Mutating a minibinder against a Desulfovibrionaceae transcriptional regulator

How can one small protein satisfy a surface that is part oily, part charged and part bare backbone? The site on this target, a transcriptional regulator from Desulfovibrionaceae, combines helices, strands and loops, with leucine, methionine and cysteine side chains lying near acidic and basic ones. A binder must cover nonpolar atoms while replacing the hydrogen bonds that polar groups lose when water is displaced.

Target sequence, possibly one domain of the protein: MSNSETDNPAPATPVSETFFQDRAKQFKALSNPHRLRIFMTLAGCLEPGCVMESDVDHYENCQREFSEQLQLAPSTVSHHFKELRNAGLVHMERQGKRVLVWIDADTVKALRSVLGG

Starting binder, 94 residues: GEETILSVYPRDADDPDQVAASLRIDREEELVRLHVYDGGTRREYAFNYDGTPADEGIPAEFRIDERLVRFLRRRSALALARELRRLAKALVAQ

Structure prediction before any mutation:
């Protein structure tokens, strides 16, 4: 028996359940206007796939600038950063007196693909 | 001496000599030094504390915002990273 399914081309790129779970978590994190604005600023300043390494003082200045720009308490900004990190949208690692921050290029590509890009 | 304020580099780079760009302060010479790596070539550029180029090979329009230089400890790493990316790319393109 010849069904249309047997005539379909091979799948190009598999889309796993993990893909849907990760994207859902990430869009949930971005559903807050403040977190969306913070993430868009981070993505505009950081080249996805590259690490920004700075001292702790300059990293802490980032959070203070968001607190001032958005007129939010420092603890609220810290919470938003935690939510972005928990969703895998932003990565941060402290190495002594240095802080490393990055956004994975694959994450940006995956998010773009959901929107048809 | 020199103090490294900020570096931006590919995540796959595990060799410190492969830093794509870094911003350093040279207090003895009163310069801001920018190190840029392009295809393995390391280039160094110097800027005065007013943000203007200190090297003849740098076009005058390639300057660092002097307010950023003056208040480096108060600027966020994101603002510095954005400027570093802009300037490094412009210098490589010339």
């Amino acid at each position: 028996m010849s069904n249309s399914e047997t005539d379909n081309p091979a799948p190009a790129t598999p889309v796993s359940e993990t893909f849907f779970q990760d994207r859902a978590k990430q869009f949930k994190a971005l559903s807050n206007p403040h977190r969306l604005r913070i993430f868009m600023t981070l993505a505009g300043c950081l080249e996805p796939g590259c690490v920004m390494e700075s001292d702790v003082d300059h990293y802490e200045n980032c959070q203070r600038e968001f607190s001032e720009q958005l007129q939010l308490a420092p603890s609220t900004v810290s919470h938003h950063f935690k939510e972005l990190r928990n969703a895998g949208l932003v990565h941060m690692e402290r190495q002594g007196k240095r802080v490393l921050v990055w956004i994975d290029a694959d994450t940006v590509k995956a998010l773009r693909s959901v929107l048809g890009g | 001496g020199e103090e490294t304020i900020l570096s931006v580099y590919p995540r796959d780079a595990d060799d410190p000599d492969q830093v794509a760009a870094s911003l350093r302060i040279d207090r003895e010479e009163e310069l801001v030094r920018l190190h840029v790596y392009d295809g393995g070539t390391r280039r160094e550029y110097a800027f005065n504390y007013d943000g203007t180029p200190a090297d003849e090979g740098i076009p005058a329009e390639f300057r660092i915002d002097e307010r950023l230089v003056r208040f480096l400890r108060r600027r966020s790493a994101l603002a510095l990273a954005r400027e570093l990316r802009r300037l490094a790319k412009a210098l490589v393109a010339q």

All structures and outcomes here are computational predictions, made by scoring modelled interfaces, and none is measured. Each candidate is made from the parent sequence, the best design up to that point, and compared with it. Mutations are always in the binder, and the target's residues are labelled as such.

1. Problem: What happens with P10S+L80M, in the binder's first strand and second helix? Solution: The candidate ranks lower. S10, like the proline, only grazes target G49 and C50, while M80 gives up the leucine's faint contact with target H58. Binder R75 gains packing against H58, and R82 gains hydrogen bonds to the backbone of target A43 and L46. These contacts do not explain the decline, and the parent sequence stays.

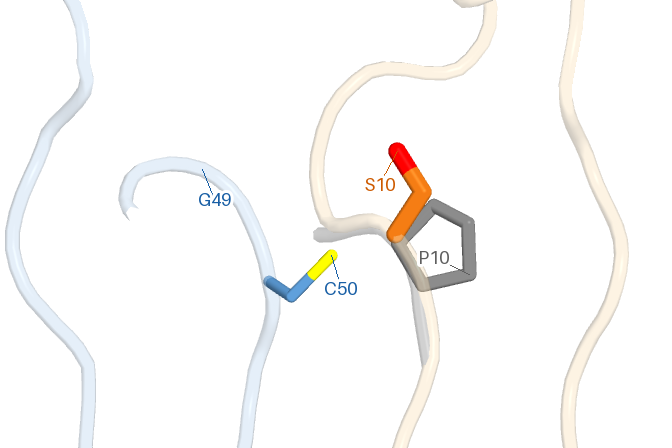
P10S near target G49 and C50, with the old side chain gray, the new one orange and the target's residues blue. Dashes in these pictures mark polar contacts in a single prediction; the text follows the consensus of the predictions, so the two can differ.

2. Problem: How does Y9V, in the first strand, affect the design? Solution: It is predicted to bind much more tightly. The tyrosine lies against target V51 and E53 and hydrogen-bonds to E53. Valine keeps only the backbone pairing with V51, while binder R74 gains a backbone hydrogen bond to target R64. Valine branches at its beta carbon, a shape that favors strands, so it may steady the pairing. This candidate becomes the parent sequence.

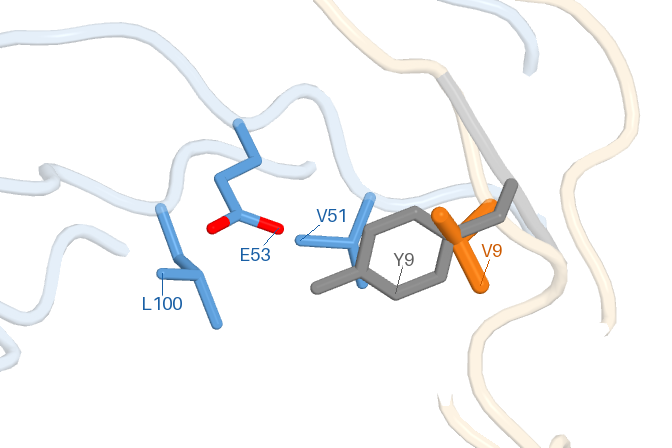
Y9V with target V51, E53 and L100.

3. Problem: Where does V9T+R86F+K89R, spanning the first strand and second helix, place the design? Solution: It is superior by the score, and all three mutations carry forward. T9, also beta-branched, preserves the backbone pairing with target V51. Neither residue at 86 has a lasting target contact. R89 forms a salt bridge with target E47, which the lysine makes in the starting design but not in the parent sequence. That bridge plausibly helps, though no mutation is tested alone.

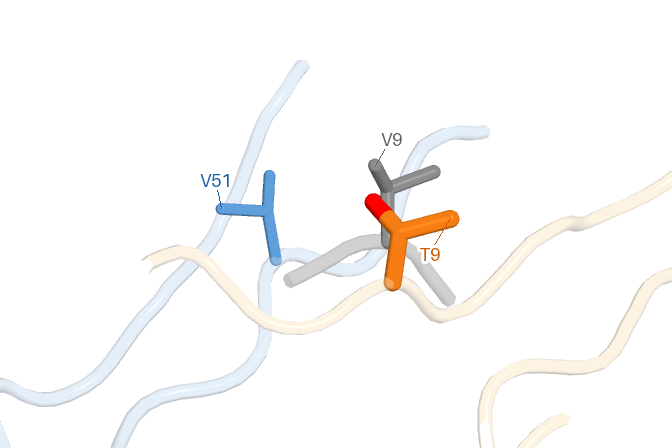
V9T beside target V51.

4. Problem: What follows from A77H+A79N+A81I in the second helix? Solution: The candidate ranks far lower, and its position on the target cannot be modelled reliably. In the parent sequence, A77 and A81 both rest against target M52, and A77 also meets target H58 through packing and a backbone hydrogen bond. A79 has no persistent contact. Larger side chains may crowd this close approach, but the individual effects are unknown. The alanines remain.

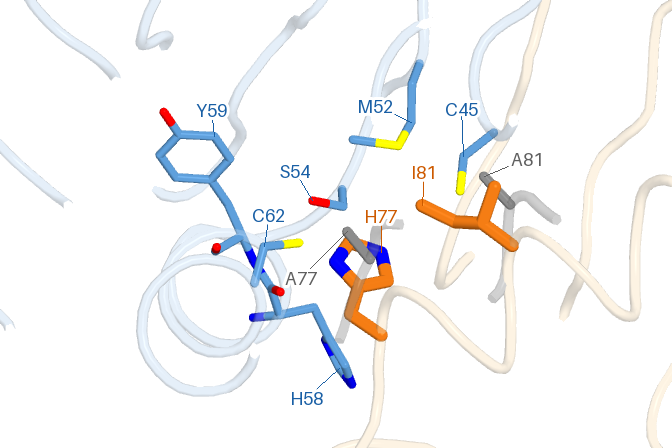
A77H and A81I, with the variant laid onto the earlier design's pose, near target M52, H58 and C62.

5. Problem: What is the effect of L72Q in the first helix? Solution: Predicted binding is much weaker. Leucine lies against target H58 and hydrogen-bonds to it through the backbone. Glutamine keeps that bond but trades the packing for another hydrogen bond, and binder R74 gains a backbone bond to target N61. Nonpolar cover for the histidine ring appears to be worth more than these polar additions. L72 stays.

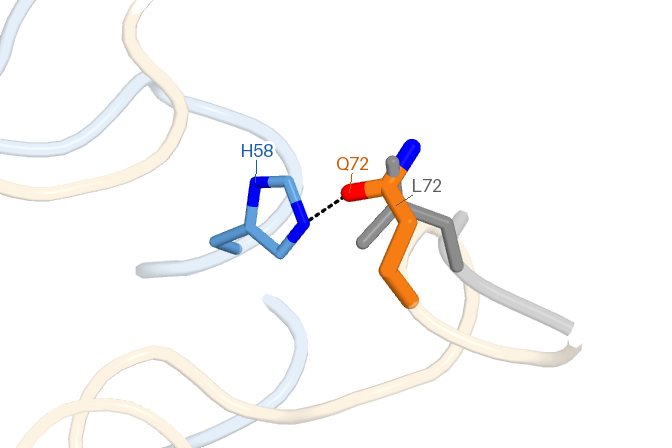
L72Q next to target H58.

6. Problem: How does R73Q+R74Y+R82K, across both helices, compare? Solution: It is far inferior by the score and is set aside. Q73 and Y74 lose the arginines' backbone hydrogen bonds to target N61 and R64, respectively. K82 keeps contact with target C45, adding a backbone bond there and packing against target L46. However, binder A77 loses its backbone bond to target H58, and R85 its packing against target E47. These scattered losses suggest that the helices sit differently.

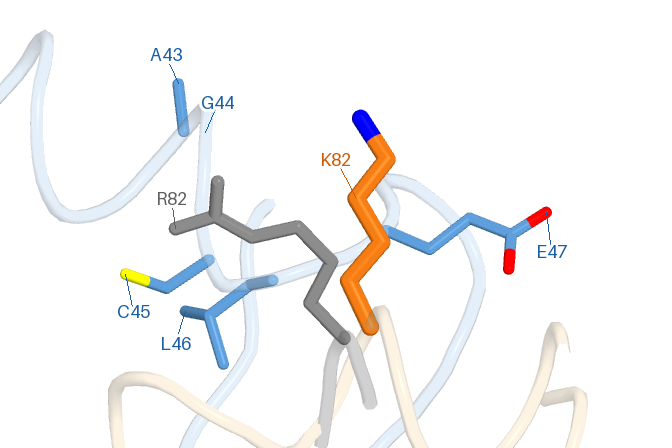
R82K, with the old binder laid onto the new pose, beside target C45, L46 and E47.

7. Problem: What comes of D12E+R73K+R74K, in the loop after the first strand and in the first helix? Solution: This candidate ranks below the parent sequence, which stands. Both lysines keep the positive charge and the backbone hydrogen bonds to target N61 and R64. E12 loses only the aspartate's glancing contact with target G49. So small a change in contacts leaves the result unexplained.

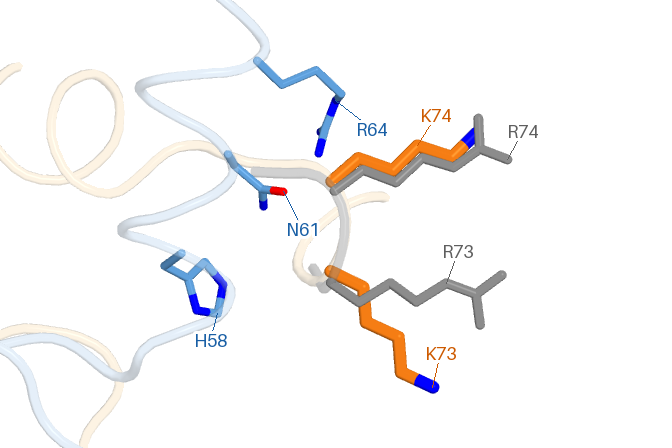
R73K and R74K near target H58, N61 and R64.

8. Problem: What does the loop mutation R11A do? Solution: The design is predicted to bind far more weakly, so R11 is kept. Alanine retains the backbone pairing with target G49 but cannot reach target V51 and W102, against which the arginine lies. Binder A81 also loses contact with target M52. Backbone pairing alone seems insufficient here, with the side chain supplying a useful additional hold.

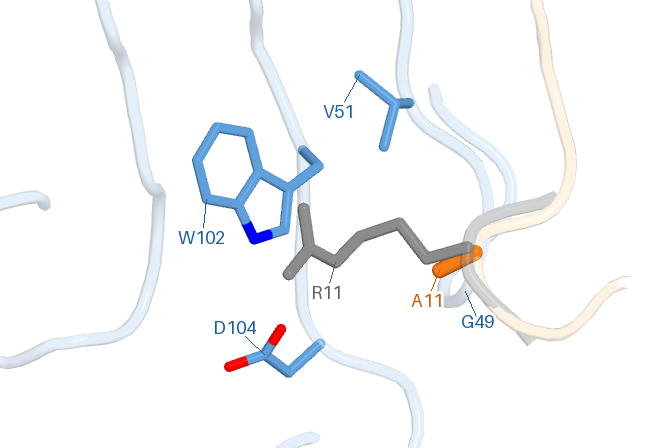
R11A with target G49, V51 and W102.

9. Problem: How does T9Y+Q18R+V19I, in the first strand and a loop, fare? Solution: It ranks about level, and the parent sequence is unchanged. Tyrosine recovers its contacts with target V51 and E53. R18 keeps the glutamine's packing against target C50, adding a salt bridge to target E47 and a hydrogen bond to the backbone of target P48. Position 19 has no regular contact either way, and binder V8 loses C50. Gains and costs may cancel, so tyrosine at 9 is tolerable in this combination.

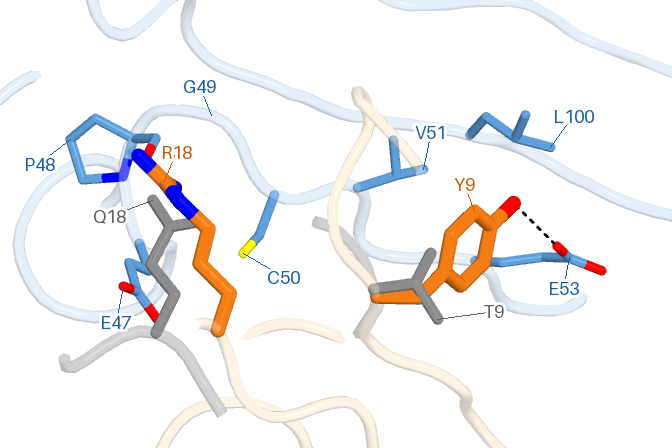
T9Y and Q18R with target E47, P48, C50, V51 and E53.

10. Problem: What results from R11Q+L72P, in a loop and the first helix? Solution: The candidate ranks much lower and is dropped. Q11 keeps the pairing with target G49 and lies against G49 and target V51, but loses target W102. P72 retains the backbone bond to target H58 without the leucine's packing, and binder R74 loses its bond to target R64. Proline lacks an amide hydrogen and may distort the helix, though the two mutations are not separated here.

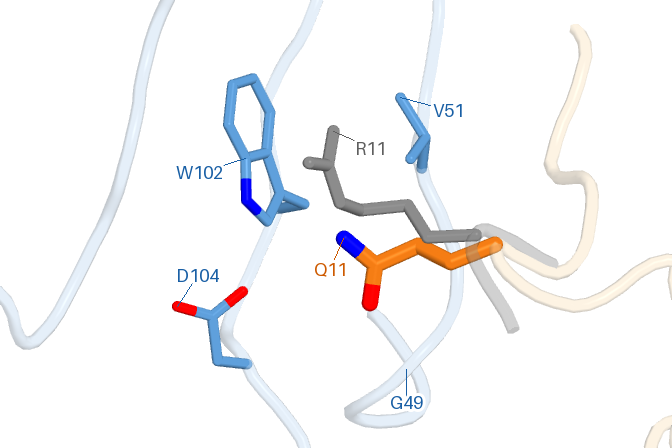
R11Q near target G49, V51 and W102.

11. Problem: What is the outcome of Q18A, in a loop? Solution: Weaker binding is predicted, and Q18 remains. Glutamine rests against target C50, whereas alanine makes no sustained contact. A side chain long enough to reach this cysteine probably helps, and the arginine in candidate 9 reaches it too.

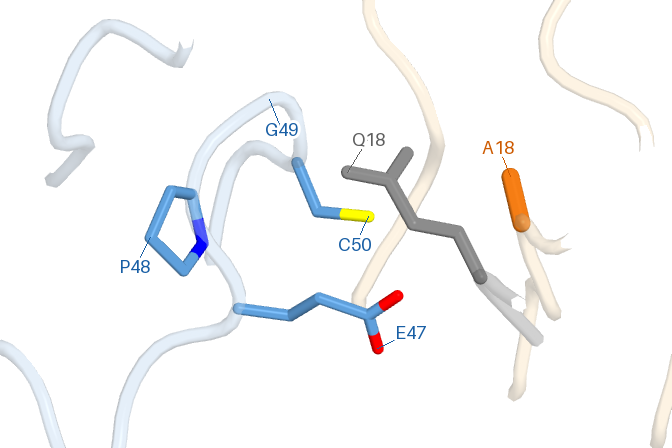
Q18A beside target E47, P48, G49 and C50.

12. Problem: How does V8Q+R74N+R85V, touching the first strand and both helices, perform? Solution: By the score it is greatly inferior, and it is not kept. Q8 exchanges the valine's contact with target C50 for packing against target M52 and hydrogen bonds to the backbone of target C45 and E47. N74 loses the bond to target R64, and V85 forfeits the arginine's salt bridge and packing with E47. Binder L78 and A81 also lose M52. Both nonpolar and charged contacts suffer, and either loss could contribute.

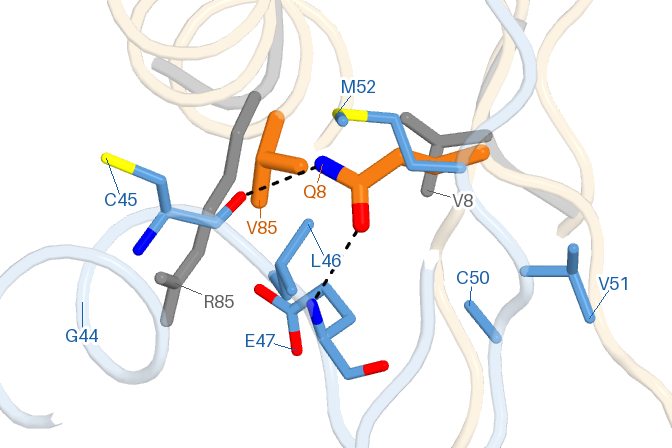
V8Q and R85V with target C45, E47, C50 and M52.

13. Problem: What happens with L6N+D17T+R75F, in the first strand and two loops? Solution: The ranking falls steeply, and no dependable bound arrangement emerges. In the parent sequence, which is retained, L6 lies against target M52, R75 makes a backbone hydrogen bond to target N61, and D17 has no consistent contact. Polar asparagine is a poor chemical match for methionine, a possible cause that this combination cannot isolate.

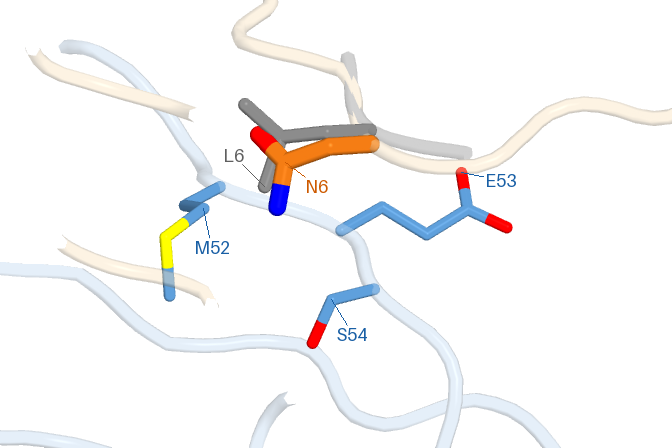
L6N near target M52, E53 and S54.

14. Problem: Where does T9R+R11K+R82K, in the first strand, a loop and the second helix, rank? Solution: Far lower, so the parent sequence holds. R9 and K11 keep the previous contacts and add salt bridges to target E53 and D104, respectively. K82 merely brushes target C45, where the arginine makes firm contact. That loss could matter, but lysine keeps the contact in candidate 6, which also ranks far lower. The cause is unclear, and extra salt bridges evidently guarantee no gain.

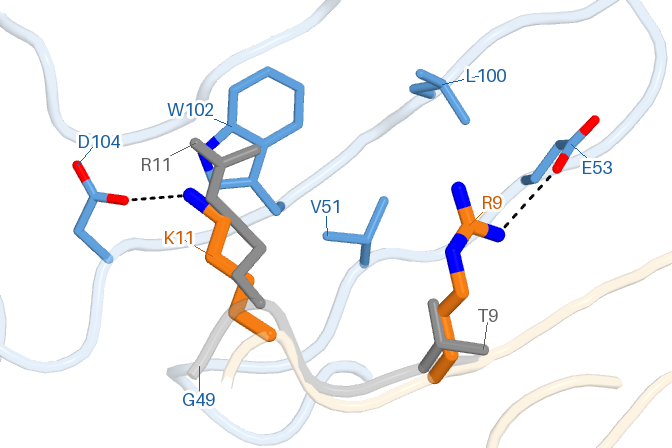
T9R and R11K with target V51, E53, W102 and D104.

15. Problem: What does I5Y+L72Q, in the first strand and first helix, bring? Solution: Much weaker binding is expected, and neither mutation is kept. Both residues at 5 only skim the target, including its E53 and R98. Q72 again loses the packing against target H58. Binder E3 no longer lies near the like-charged target D55, yet this brings no rescue. L72Q alone causes a large drop, so the effect of I5Y remains unknown.

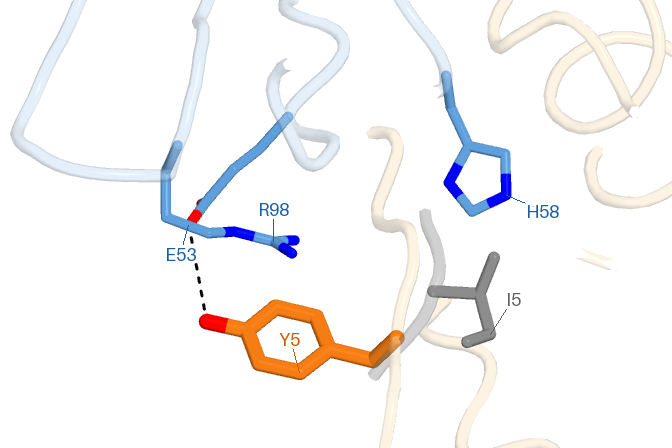
I5Y near target E53, H58 and R98.

16. Problem: How does A77I, in the second helix, change matters? Solution: It ranks far below the parent sequence, and A77 stays. Isoleucine still contacts target M52 and H58, but the backbone bond from 77 to H58 disappears. So do those from binder L72 to H58 and R73 to target N61, losses that seem to outweigh any benefit from E3 leaving target D55. The bulkier side chain probably holds the helices away from the target, consistent with candidate 4.

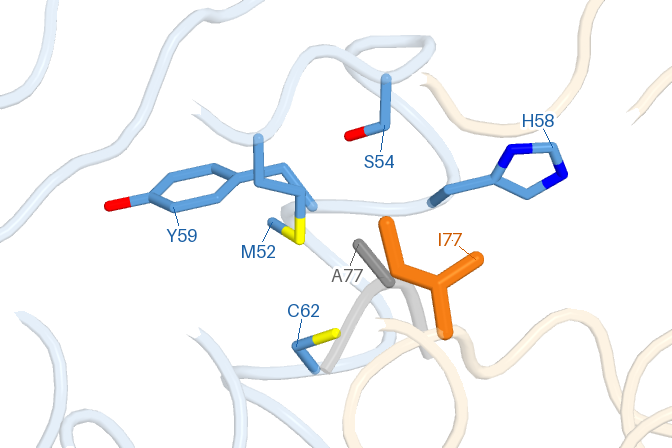
A77I among target M52, H58, Y59 and C62.

17. Problem: What is the result of V8L+R11Q, in the first strand and the following loop? Solution: It is predicted to bind more tightly and becomes the parent sequence. Leucine keeps the valine's contact with target C50 and extends to target M52. Q11 gives up target V51 and W102 but keeps its pairing with target G49, packs against that glycine and hydrogen-bonds to target D104. Either mutation may contribute. R11Q also appears in candidate 10, so its value may depend on its partners, and contact with W102 is not essential.

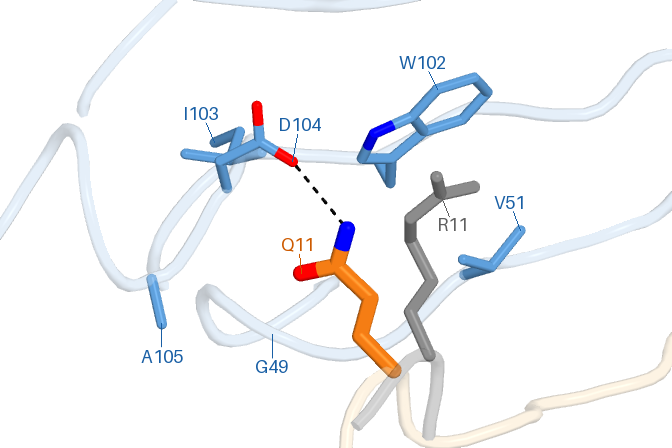
R11Q with target G49, V51, W102 and D104.

18. Problem: How does L8N+L80Y, in the first strand and second helix, turn out? Solution: It is markedly inferior by the score, with a placement too uncertain to assign contacts. In the parent sequence, L8 covers target C50 and M52, and L80 meets target H58. Asparagine may suit the sulfur-containing pair poorly, or tyrosine may crowd the histidine. Both leucines are retained.

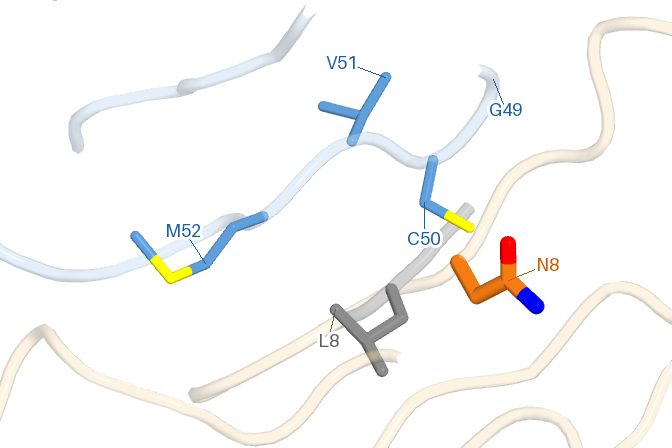
L8N beside target C50, V51 and M52.

The best design overall is candidate 17, which differs from the start by V8L+Y9T+R11Q+R86F+K89R. It ranks far higher than the starting binder, and its interface is predicted with confidence.

Final sequence: GEETILSLTPQDADDPDQVAASLRIDREEELVRLHVYDGGTRREYAFNYDGTPADEGIPAEFRIDERLVRFLRRRSALALARELRFLARALVAQ

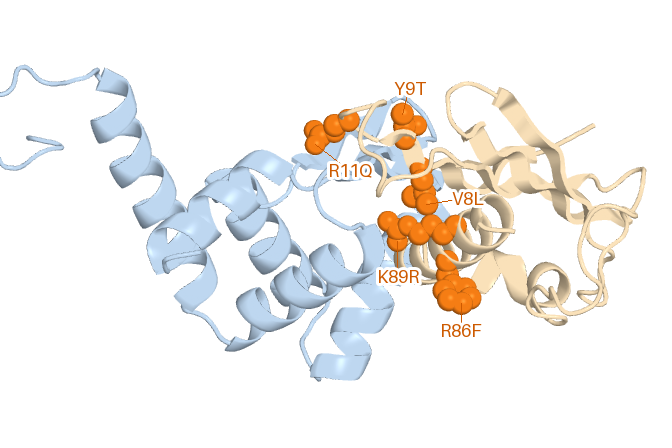
The final complex, with the target pale blue, the binder pale orange and the side chains that differ from the start as orange spheres.

What does this target want from a binder? The predictions favor a strand that pairs with the target's backbone, running from binder S7 at target E53 through T9 at V51 to Q11 at G49. Beta-branched valine or threonine does well at 9. Position 11 appears to need a side chain with reach, such as arginine or, alongside L8, glutamine. A long side chain also suits 18.

They also favor nonpolar cover around target M52, supplied by binder L6, L8, A77, L78 and A81. L78, never mutated, extends to target L42, C45, L46, C62 and F66. Leucines at binder 72 and 80 meet target H58, and alanine at 77 seems to let the neighboring backbone bond to target H58 and N61. Binder arginines at 85 and 89 complement target E47.

The predictions argue most clearly against bulk at 77, glutamine at 72 and shortening 11 or 18 to alanine. Polar residues at 6 and 8 and replacements for the arginines at 73, 74, 82 and 85 also look unfavorable, although they appear only in combinations. Added hydrogen bonds and salt bridges should be judged by whether the close nonpolar fit and backbone pairing survive them.